The target was a DUF3140 domain-containing protein from Actinomycetes.

Target sequence: MTSERVDPDGELLWEEFHRVVNMTSEELRVWLLTDASDEEAFRPGPSLGAAELGRKVLHVLGKRKVDLTDDDLATMRATIEFVEDHAEGPAEDDRRRHALMSVGHDPLRP

Starting minibinder sequence: SEEEDRAQTELLEAFWATRGELKAEYMRVAREGDPGDPETRRKLDDLQARYAEAVAYRERRGRELLERKRRREQ

Here is the predicted structure of the unmutated complex.
């Protein structure tokens, strides 16, 4: 399905996802082991979602493009949306930066 | 190495399962419990304590795994 005949929407999604996720899977894994990745994980109300989304991102980063499922594509879309939703704000805002890093995006990287 | 990366991933998966269970129970108690009832507050405090224990274990074990990886890569 994904070998020679590339789904244009899937290919664009894949390209945008890997542009947005600027941390390697190893960097993300190490980050997700820290306290800072969980700063708002356990409080009343709707899930913040960054740490749960980061779990899914780490899983996606371990796959080849040909092995991606529809759930993986949904993860990629959600990640792009998460980063876009939090793009505004000071780069030095630690809470915003930590939430973005938890989905694989460090806003302080060139 | 793949062994250390796998161990780190397994630690994260175990922690996330525990967090998910504790958070689901926390949300249920907060939604269904009487906020004026001291028993409700005690249950929420216990869930917070159990979460803190899970976080502490992940930090301790995660540090051990990262040190092991660093030594093997030297």
């Amino acid at each position: 399905m994904t070998s020679e005949r590339v789904d244009p929407d899937g290919e664009l999604l894949w390209e945008e996802f890997h542009r947005v996720v600027n941390m390697t899977s190893e960097e993300l894994r190490v980050w997700l082991l820290t306290d800072a990745s969980d700063e708002e994980a356990f409080r009343p109300g709707p899930s913040l979602g960054a740490a749960e989304l980061g779990r899914k991102v780490l899983h996606v980063l371990g796959k080849r493009k040909v092995d991606l499922t529809d759930d993986d594509l949904a993860t990629m879309r959600a990640t792009i949306e998460f980063v876009e939703d939090h793009a505004e704000g000071p780069a030095e805002d630690d809470r915003r930066r930590h939430a973005l890093m938890s989905v694989g995006h460090d806003p302080l990287r060139p | 190495s793949e062994e250390e990366d796998r161990a780190q991933t397994e630690l994260l998966e175990a922690f996330w399962a525990t967090r998910g269970e504790l958070k689901a129970e926390y949300m249920r108690v907060a939604r269904e419990g009487d906020p004026g009832d001291p028993e409700t507050r005690r249950k929420l405090d216990d869930l917070q304590a159990r979460y803190a224990e899970a976080v502490a274990y992940r930090e301790r074990r995660g540090r051990e795994l990262l040190e092991r990886k660093r030594r093997r890569e030297q």

All structures and outcomes were computed rather than measured, with each edit judged by comparing predicted interfaces.

## Trial 1

Q8D + Y51L + R58Y ranked worse than the starting design, which remained the incumbent. The edits added an acid to binder helix 1 and removed a phenol and a positive charge from their positions on helix 2. Neither design could be placed reliably on the target, so contacts offered no explanation.

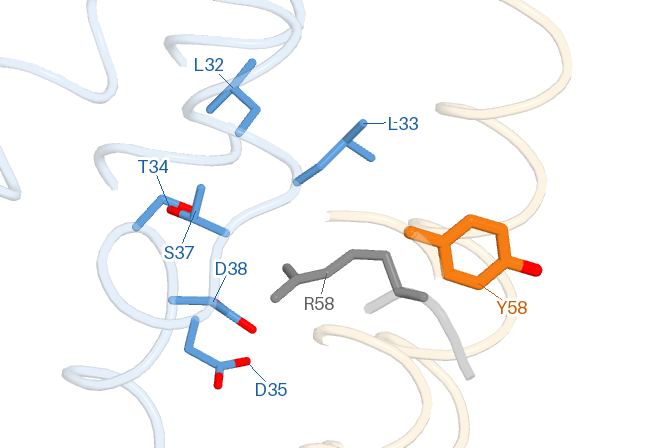
R58Y beside target Leu32, Leu33, Thr34, Asp35, Ser37 and Asp38, with the old side chain gray, the new one orange and target residues blue. Throughout, dashed lines are the polar contacts of just the one model drawn; the text follows the consensus of the predictions, so the two can differ.

## Trial 2

L47I left the ranking essentially unchanged and was not kept. It exchanged similar hydrophobic side chains on helix 2, and the binding mode stayed uncertain.

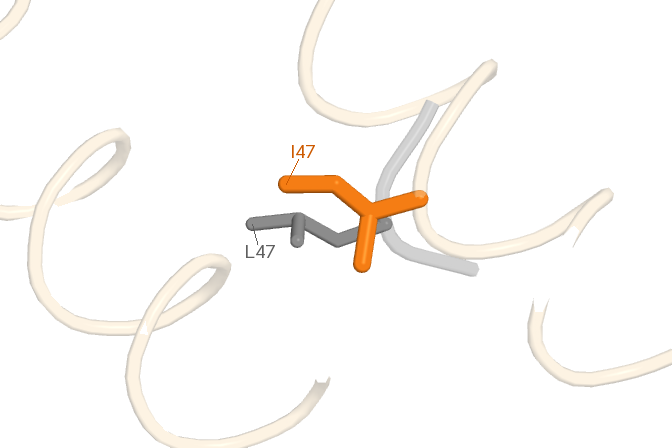
L47I, with no target residue near enough to draw.

## Trial 3

R58D was disfavored by the calculation. It reversed a charge on helix 2, but without a dependable model of either complex, the loss could not be traced to a contact.

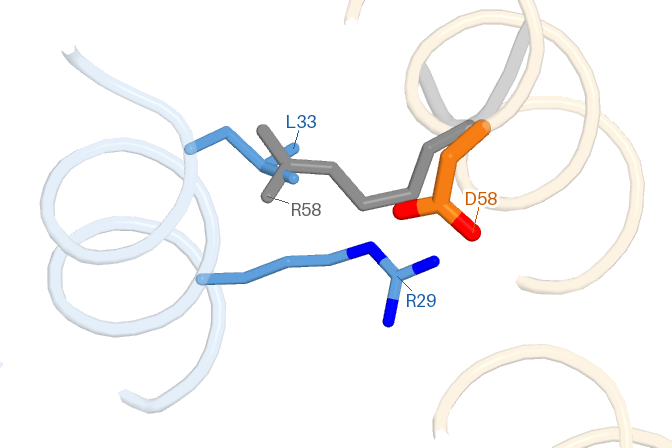
R58D near target Arg29 and Leu33, with the old binder overlaid on the new pose.

## Trial 4

T9E + K23I + Y51H ranked lower. The binder still had no settled position on the target, and the effects of the edits could not be separated.

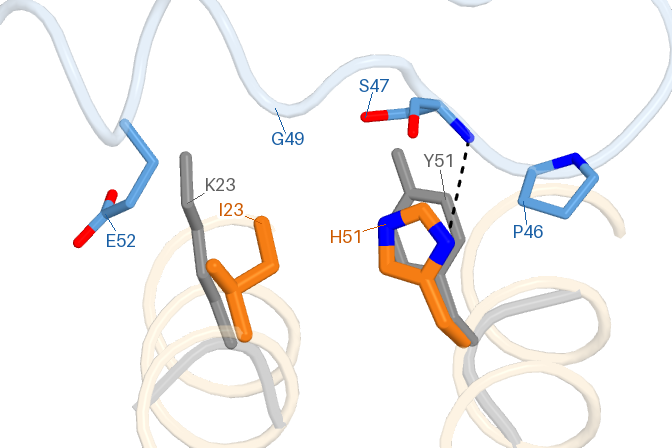
Y51H and K23I near target Pro46, Ser47, Gly49 and Glu52, with the old binder overlaid on the new pose.

## Trial 5

E59K ranked far better and became the incumbent. The complex was now well defined, with binder Lys59 on helix 2 resting against target Thr34. Target Asp35, Asp38, Glu39 and Glu40 make the adjoining stretch acidic, so replacing a negative charge with a positive one plausibly relieved repulsion, although the lysine formed no salt bridge.

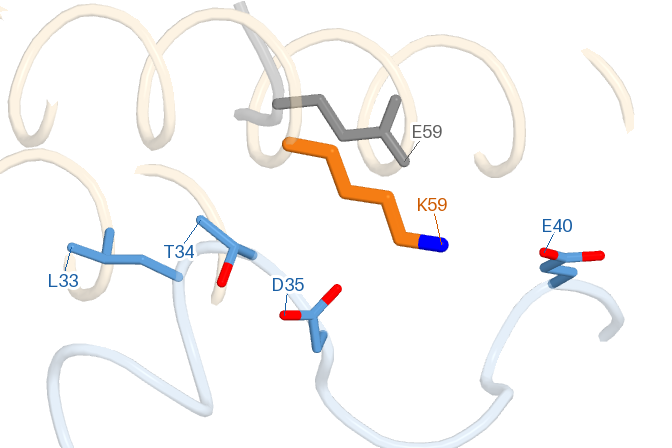
E59K beside target Leu33, Thr34, Asp35 and Glu40.

## Trial 6

T9E + W16F + K23I, all on helix 1, ranked worse. Binder Glu9 formed a salt bridge with target Arg29, which threonine had only grazed, but binder Leu12 lost its contact with that arginine. Binder Phe16 touched target Ala51 and Glu52 as well as tryptophan's partner, Arg55, and binder Ile23 stayed against target Phe42. These contacts did not clearly explain the decline.

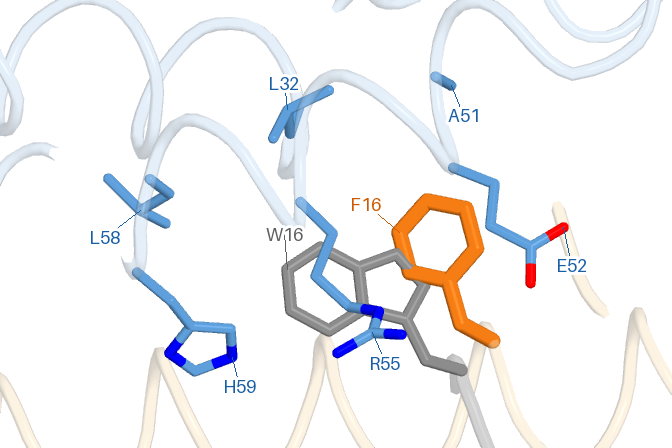
W16F among target Leu32, Ala51, Glu52, Arg55, Leu58 and His59.

## Trial 7

With W16Y + Y51H + K69N, the binder was predicted to bind far more weakly. Binder Tyr16 reached target Ala51 and Glu52 in addition to Arg55. However, binder His51 kept only target Phe42, giving up tyrosine's packing and backbone hydrogen bond with target Glu39, and K69N removed a salt bridge to target Glu26. Either loss may have contributed.

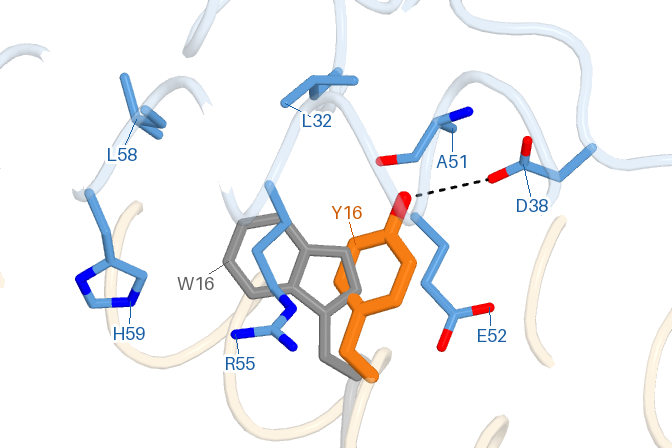
W16Y among target residues including Ala51, Glu52 and Arg55.

## Trial 8

Q8F + A24E + Y57I ranked far lower. Binder Phe8 still lay against target Arg29 and Leu33 but could not replace glutamine's hydrogen bond to the arginine, which also lost its packing with binder Asp5 and Leu12. Binder positions 24 and 57 had no persistent target contact before or after, though indirect effects remained possible.

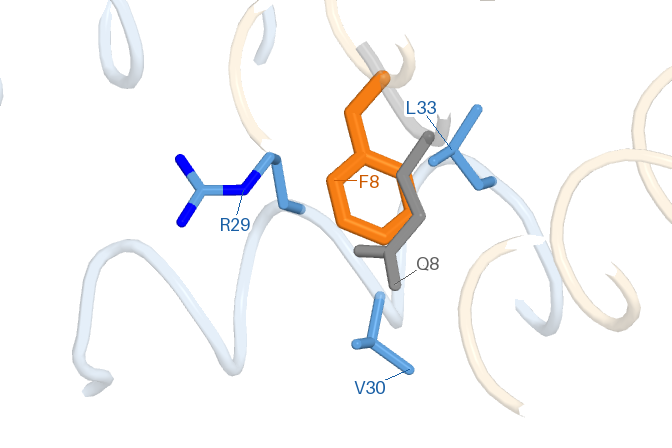
Q8F beside target Arg29, Val30 and Leu33.

## Trial 9

K23I alone was strongly disfavored. Both side chains touched target Phe42, while binder Met27 lost contact with target Pro44. Lysine's charge may suit this acidic region of the target. The drop was larger than in trial 6, suggesting that the accompanying edits there had softened it.

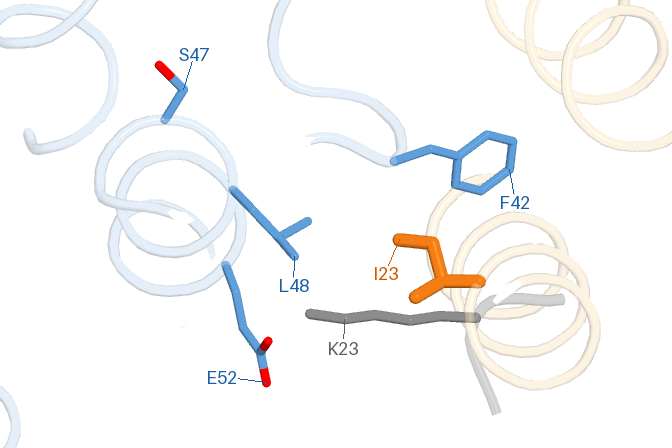
K23I near target Phe42, Ser47, Leu48 and Glu52.

## Trial 10

R19P ranked far worse. Binder Arg19 had formed salt bridges with target Glu39 and Glu52, and the variant had no reliable binding mode. Proline removes both the charge and a backbone hydrogen-bond donor, so lost ion pairs and distortion of helix 1 were both plausible causes.

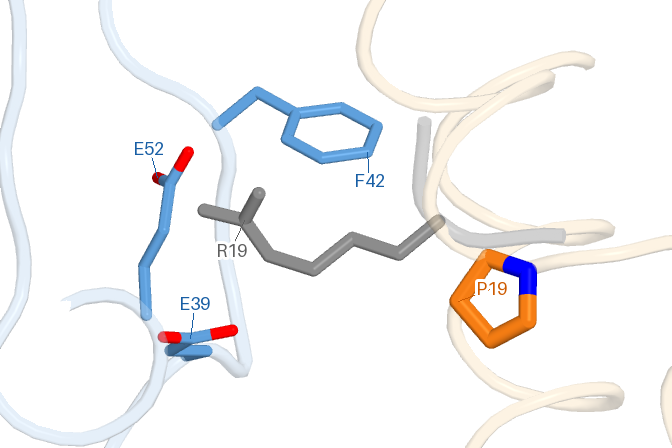
R19P near target Glu39, Phe42 and Glu52, with the variant overlaid on the earlier design's pose.

## Trial 11

Y26A ranked much lower. Binder Ala26 still touched target Phe42, and new contacts joined binder Glu13 to target Arg55 and binder Ala30 to target Pro44. A methyl group probably covered the target's phenyl ring much less effectively than tyrosine had.

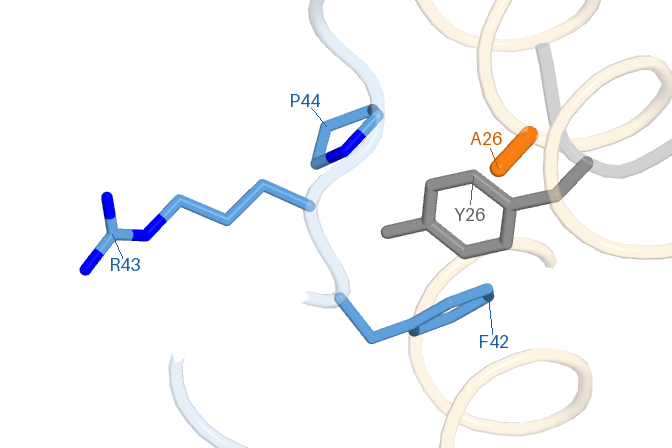
Y26A beside target Phe42, Arg43 and Pro44.

## Trial 12

L12W + M27S + Y51H was heavily disfavored. Binder Leu12 had fitted against target Arg29, Leu32 and Leu33, binder Met27 against target Pro44 and Gly45, and binder Tyr51 against target Glu39 and Phe42. The variant could no longer be positioned with confidence. Tryptophan may have crowded the target helix, but its effect was not isolated.

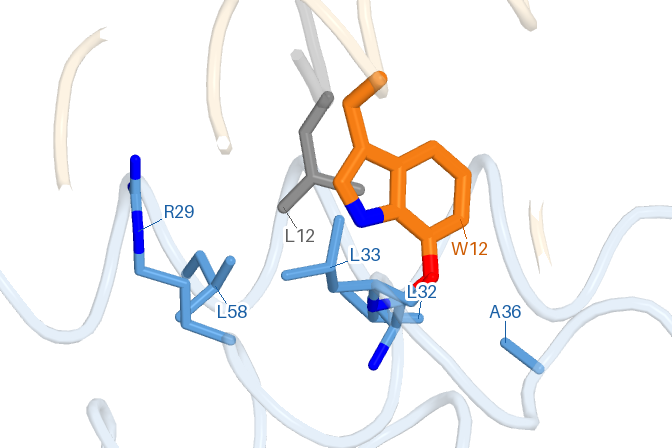
L12W among target Arg29, Leu32, Leu33, Ala36 and Leu58.

## Trial 13

L47I + Y51H + L66V, all on helix 2, ranked far higher and joined E59K in the incumbent. At binder position 51, the packing and backbone hydrogen bond moved from target Glu39 to Glu40, while contact with target Phe42 persisted. Binder Ile47 only brushed that ring, as leucine had, and binder Val66 kept target Val30 but lost Thr34.

On helix 1, binder Glu13 gained a salt bridge with target Arg55, and binder Trp16 extended onto target Ala51 and Glu52, although binder Leu12 and Met27 shed some packing. The binder may therefore have seated better as a whole. No single edit could be credited: L47I had been neutral in the starting design, and Y51H had appeared in disfavored combinations.

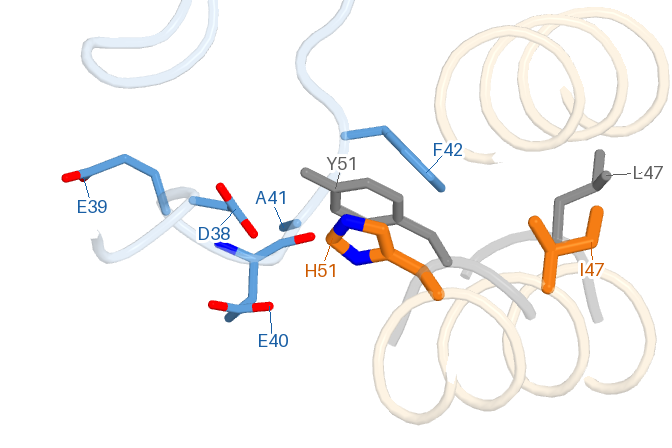
Y51H and L47I beside target residues Asp38 through Phe42.

## Trial 14

M27Q was predicted to bind more tightly and was carried forward. Binder Met27 had touched target Pro44, whereas glutamine made no lasting contact. Binder Arg19 and Lys23 shifted from target Phe42 to Ala41, the lysine hydrogen-bonding to its backbone. The benefit thus appeared indirect, perhaps arising from a better fit to this loop.

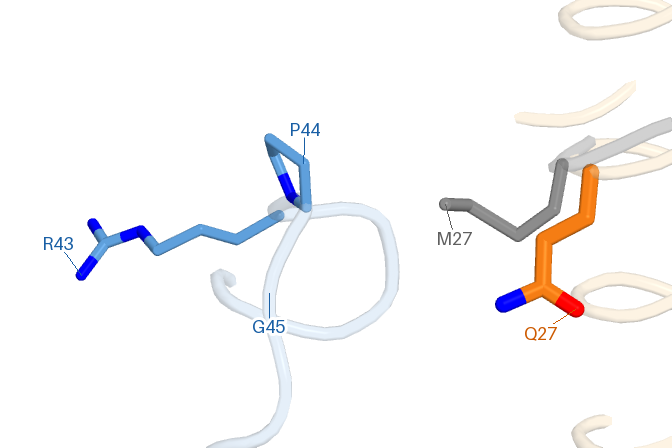
M27Q near target Arg43, Pro44 and Gly45.

## Trial 15

Q8T + T9W + V66M ranked far worse. Binder Thr8 and Met66 preserved their predecessors' contacts, while binder Trp9 lay against target Leu58 and His59 instead of skimming Arg29. Binder Arg19 lost a salt bridge with target Asp38, and both it and binder Lys23 returned from target Ala41 to Phe42. This shift may have outweighed the lysine's new salt bridge with target Glu52.

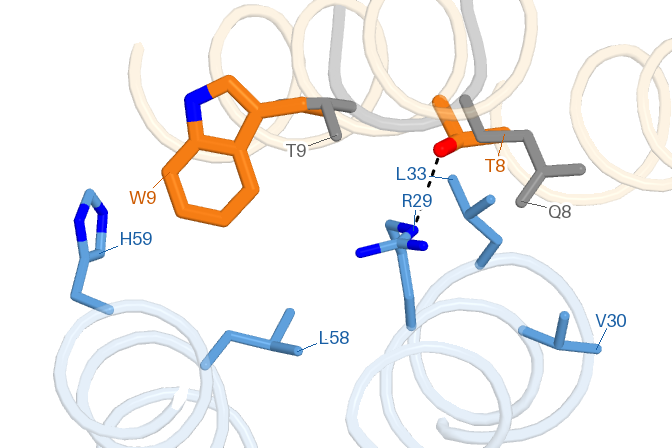
Q8T and T9W near target Arg29, Val30, Leu33, Leu58 and His59.

## Trial 16

L11V ranked lower. Valine still touched target Leu33, but binder Gln8 lost its packing against target Arg29, and binder Lys23 traded its hydrogen bond with target Ala41 for contact with Phe42. Being shorter and less suited to a helix than leucine, valine may have altered how helix 1 sat.

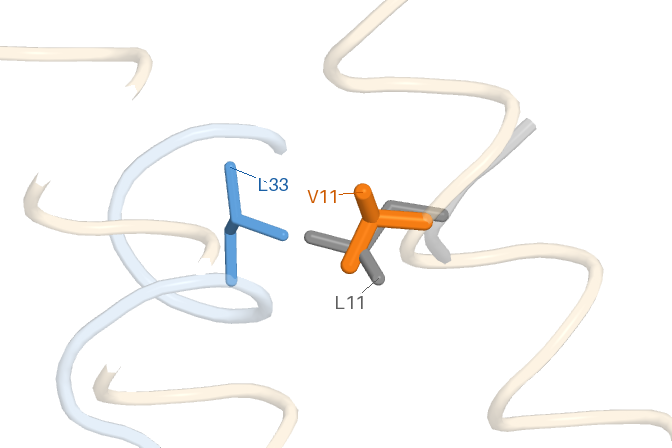
L11V beside target Leu33.

## Trial 17

L11Y + W16D + R63Q was strongly disfavored, and its placement on the target became uncertain. Binder Leu11 had covered target Leu33, binder Trp16 had spanned target Ala51, Glu52 and Arg55, and binder Arg63 had hydrogen-bonded to the backbone of target Thr34. Replacing a broad ring with an acid near target Glu52 was one plausible cause.

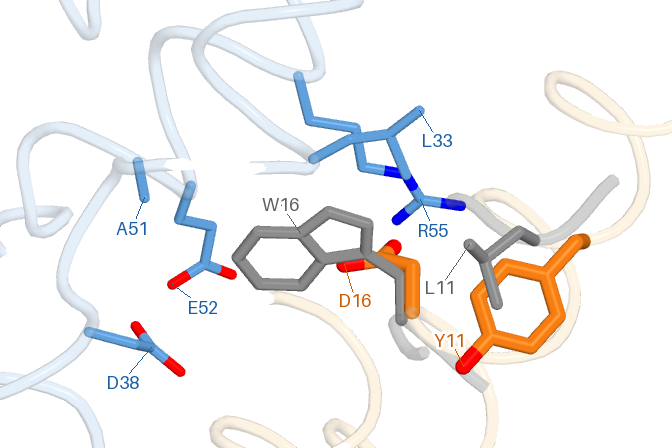
W16D and L11Y near target Leu33, Asp38, Ala51, Glu52 and Arg55, with the variant overlaid on the earlier design's pose.

## Final design

The best design was the incumbent from trial 14, which carried M27Q + L47I + Y51H + E59K + L66V and ranked far better than the start.

Final sequence: SEEEDRAQTELLEAFWATRGELKAEYQRVAREGDPGDPETRRKLDDIQARHAEAVAYRKRRGRELVERKRRREQ

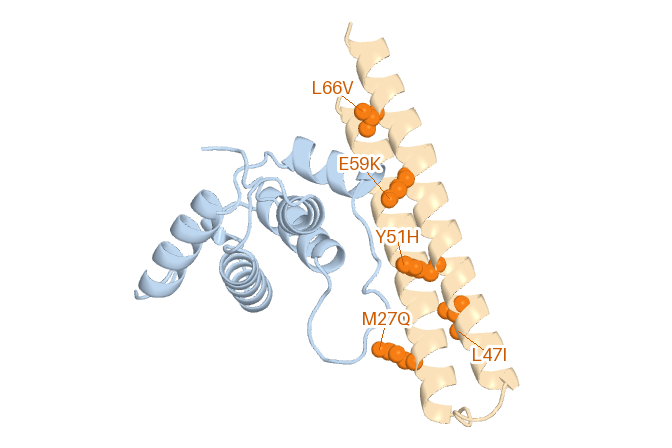
The final complex, with the target pale blue, the binder pale orange and side chains that differ from the start as orange spheres.

The predictions favored a binder that covered the target's hydrophobic patches. In the final model, aliphatic binder residues Leu11, Leu12 and Val66 met the target helix bearing Val30, Leu32 and Leu33. Binder Leu22, Tyr26, Ile47, Gln48 and His51 surrounded target Phe42, and the large ring of binder Trp16 lay across target Ala51, Glu52 and Arg55.

Along the acidic loop and its neighbors, the calculation favored positive charges and hydrogen-bond donors. Binder Lys59 sat against target Thr34 and Asp35, binder Arg19 paired with target Asp38 and Glu52, and binder His51 now hydrogen-bonded to target Asp38. Binder Lys23, Arg58 and Arg63 engaged the target backbone. Elsewhere, binder Asp5 and Gln8 held target Arg29, binder Glu13 paired with target Arg55, and binder Lys69 with target Glu26. Glutamine was preferred to methionine at binder position 27.

Single edits gave the clearest predictions of what to avoid in the binder: an acid at position 58 or 59, proline at 19, isoleucine at 23, and smaller side chains such as valine at 11 or alanine at 26. Tryptophan at 9 or 12 and replacements of binder Gln8 or Trp16 were tested only in combinations, so the evidence against them was less certain.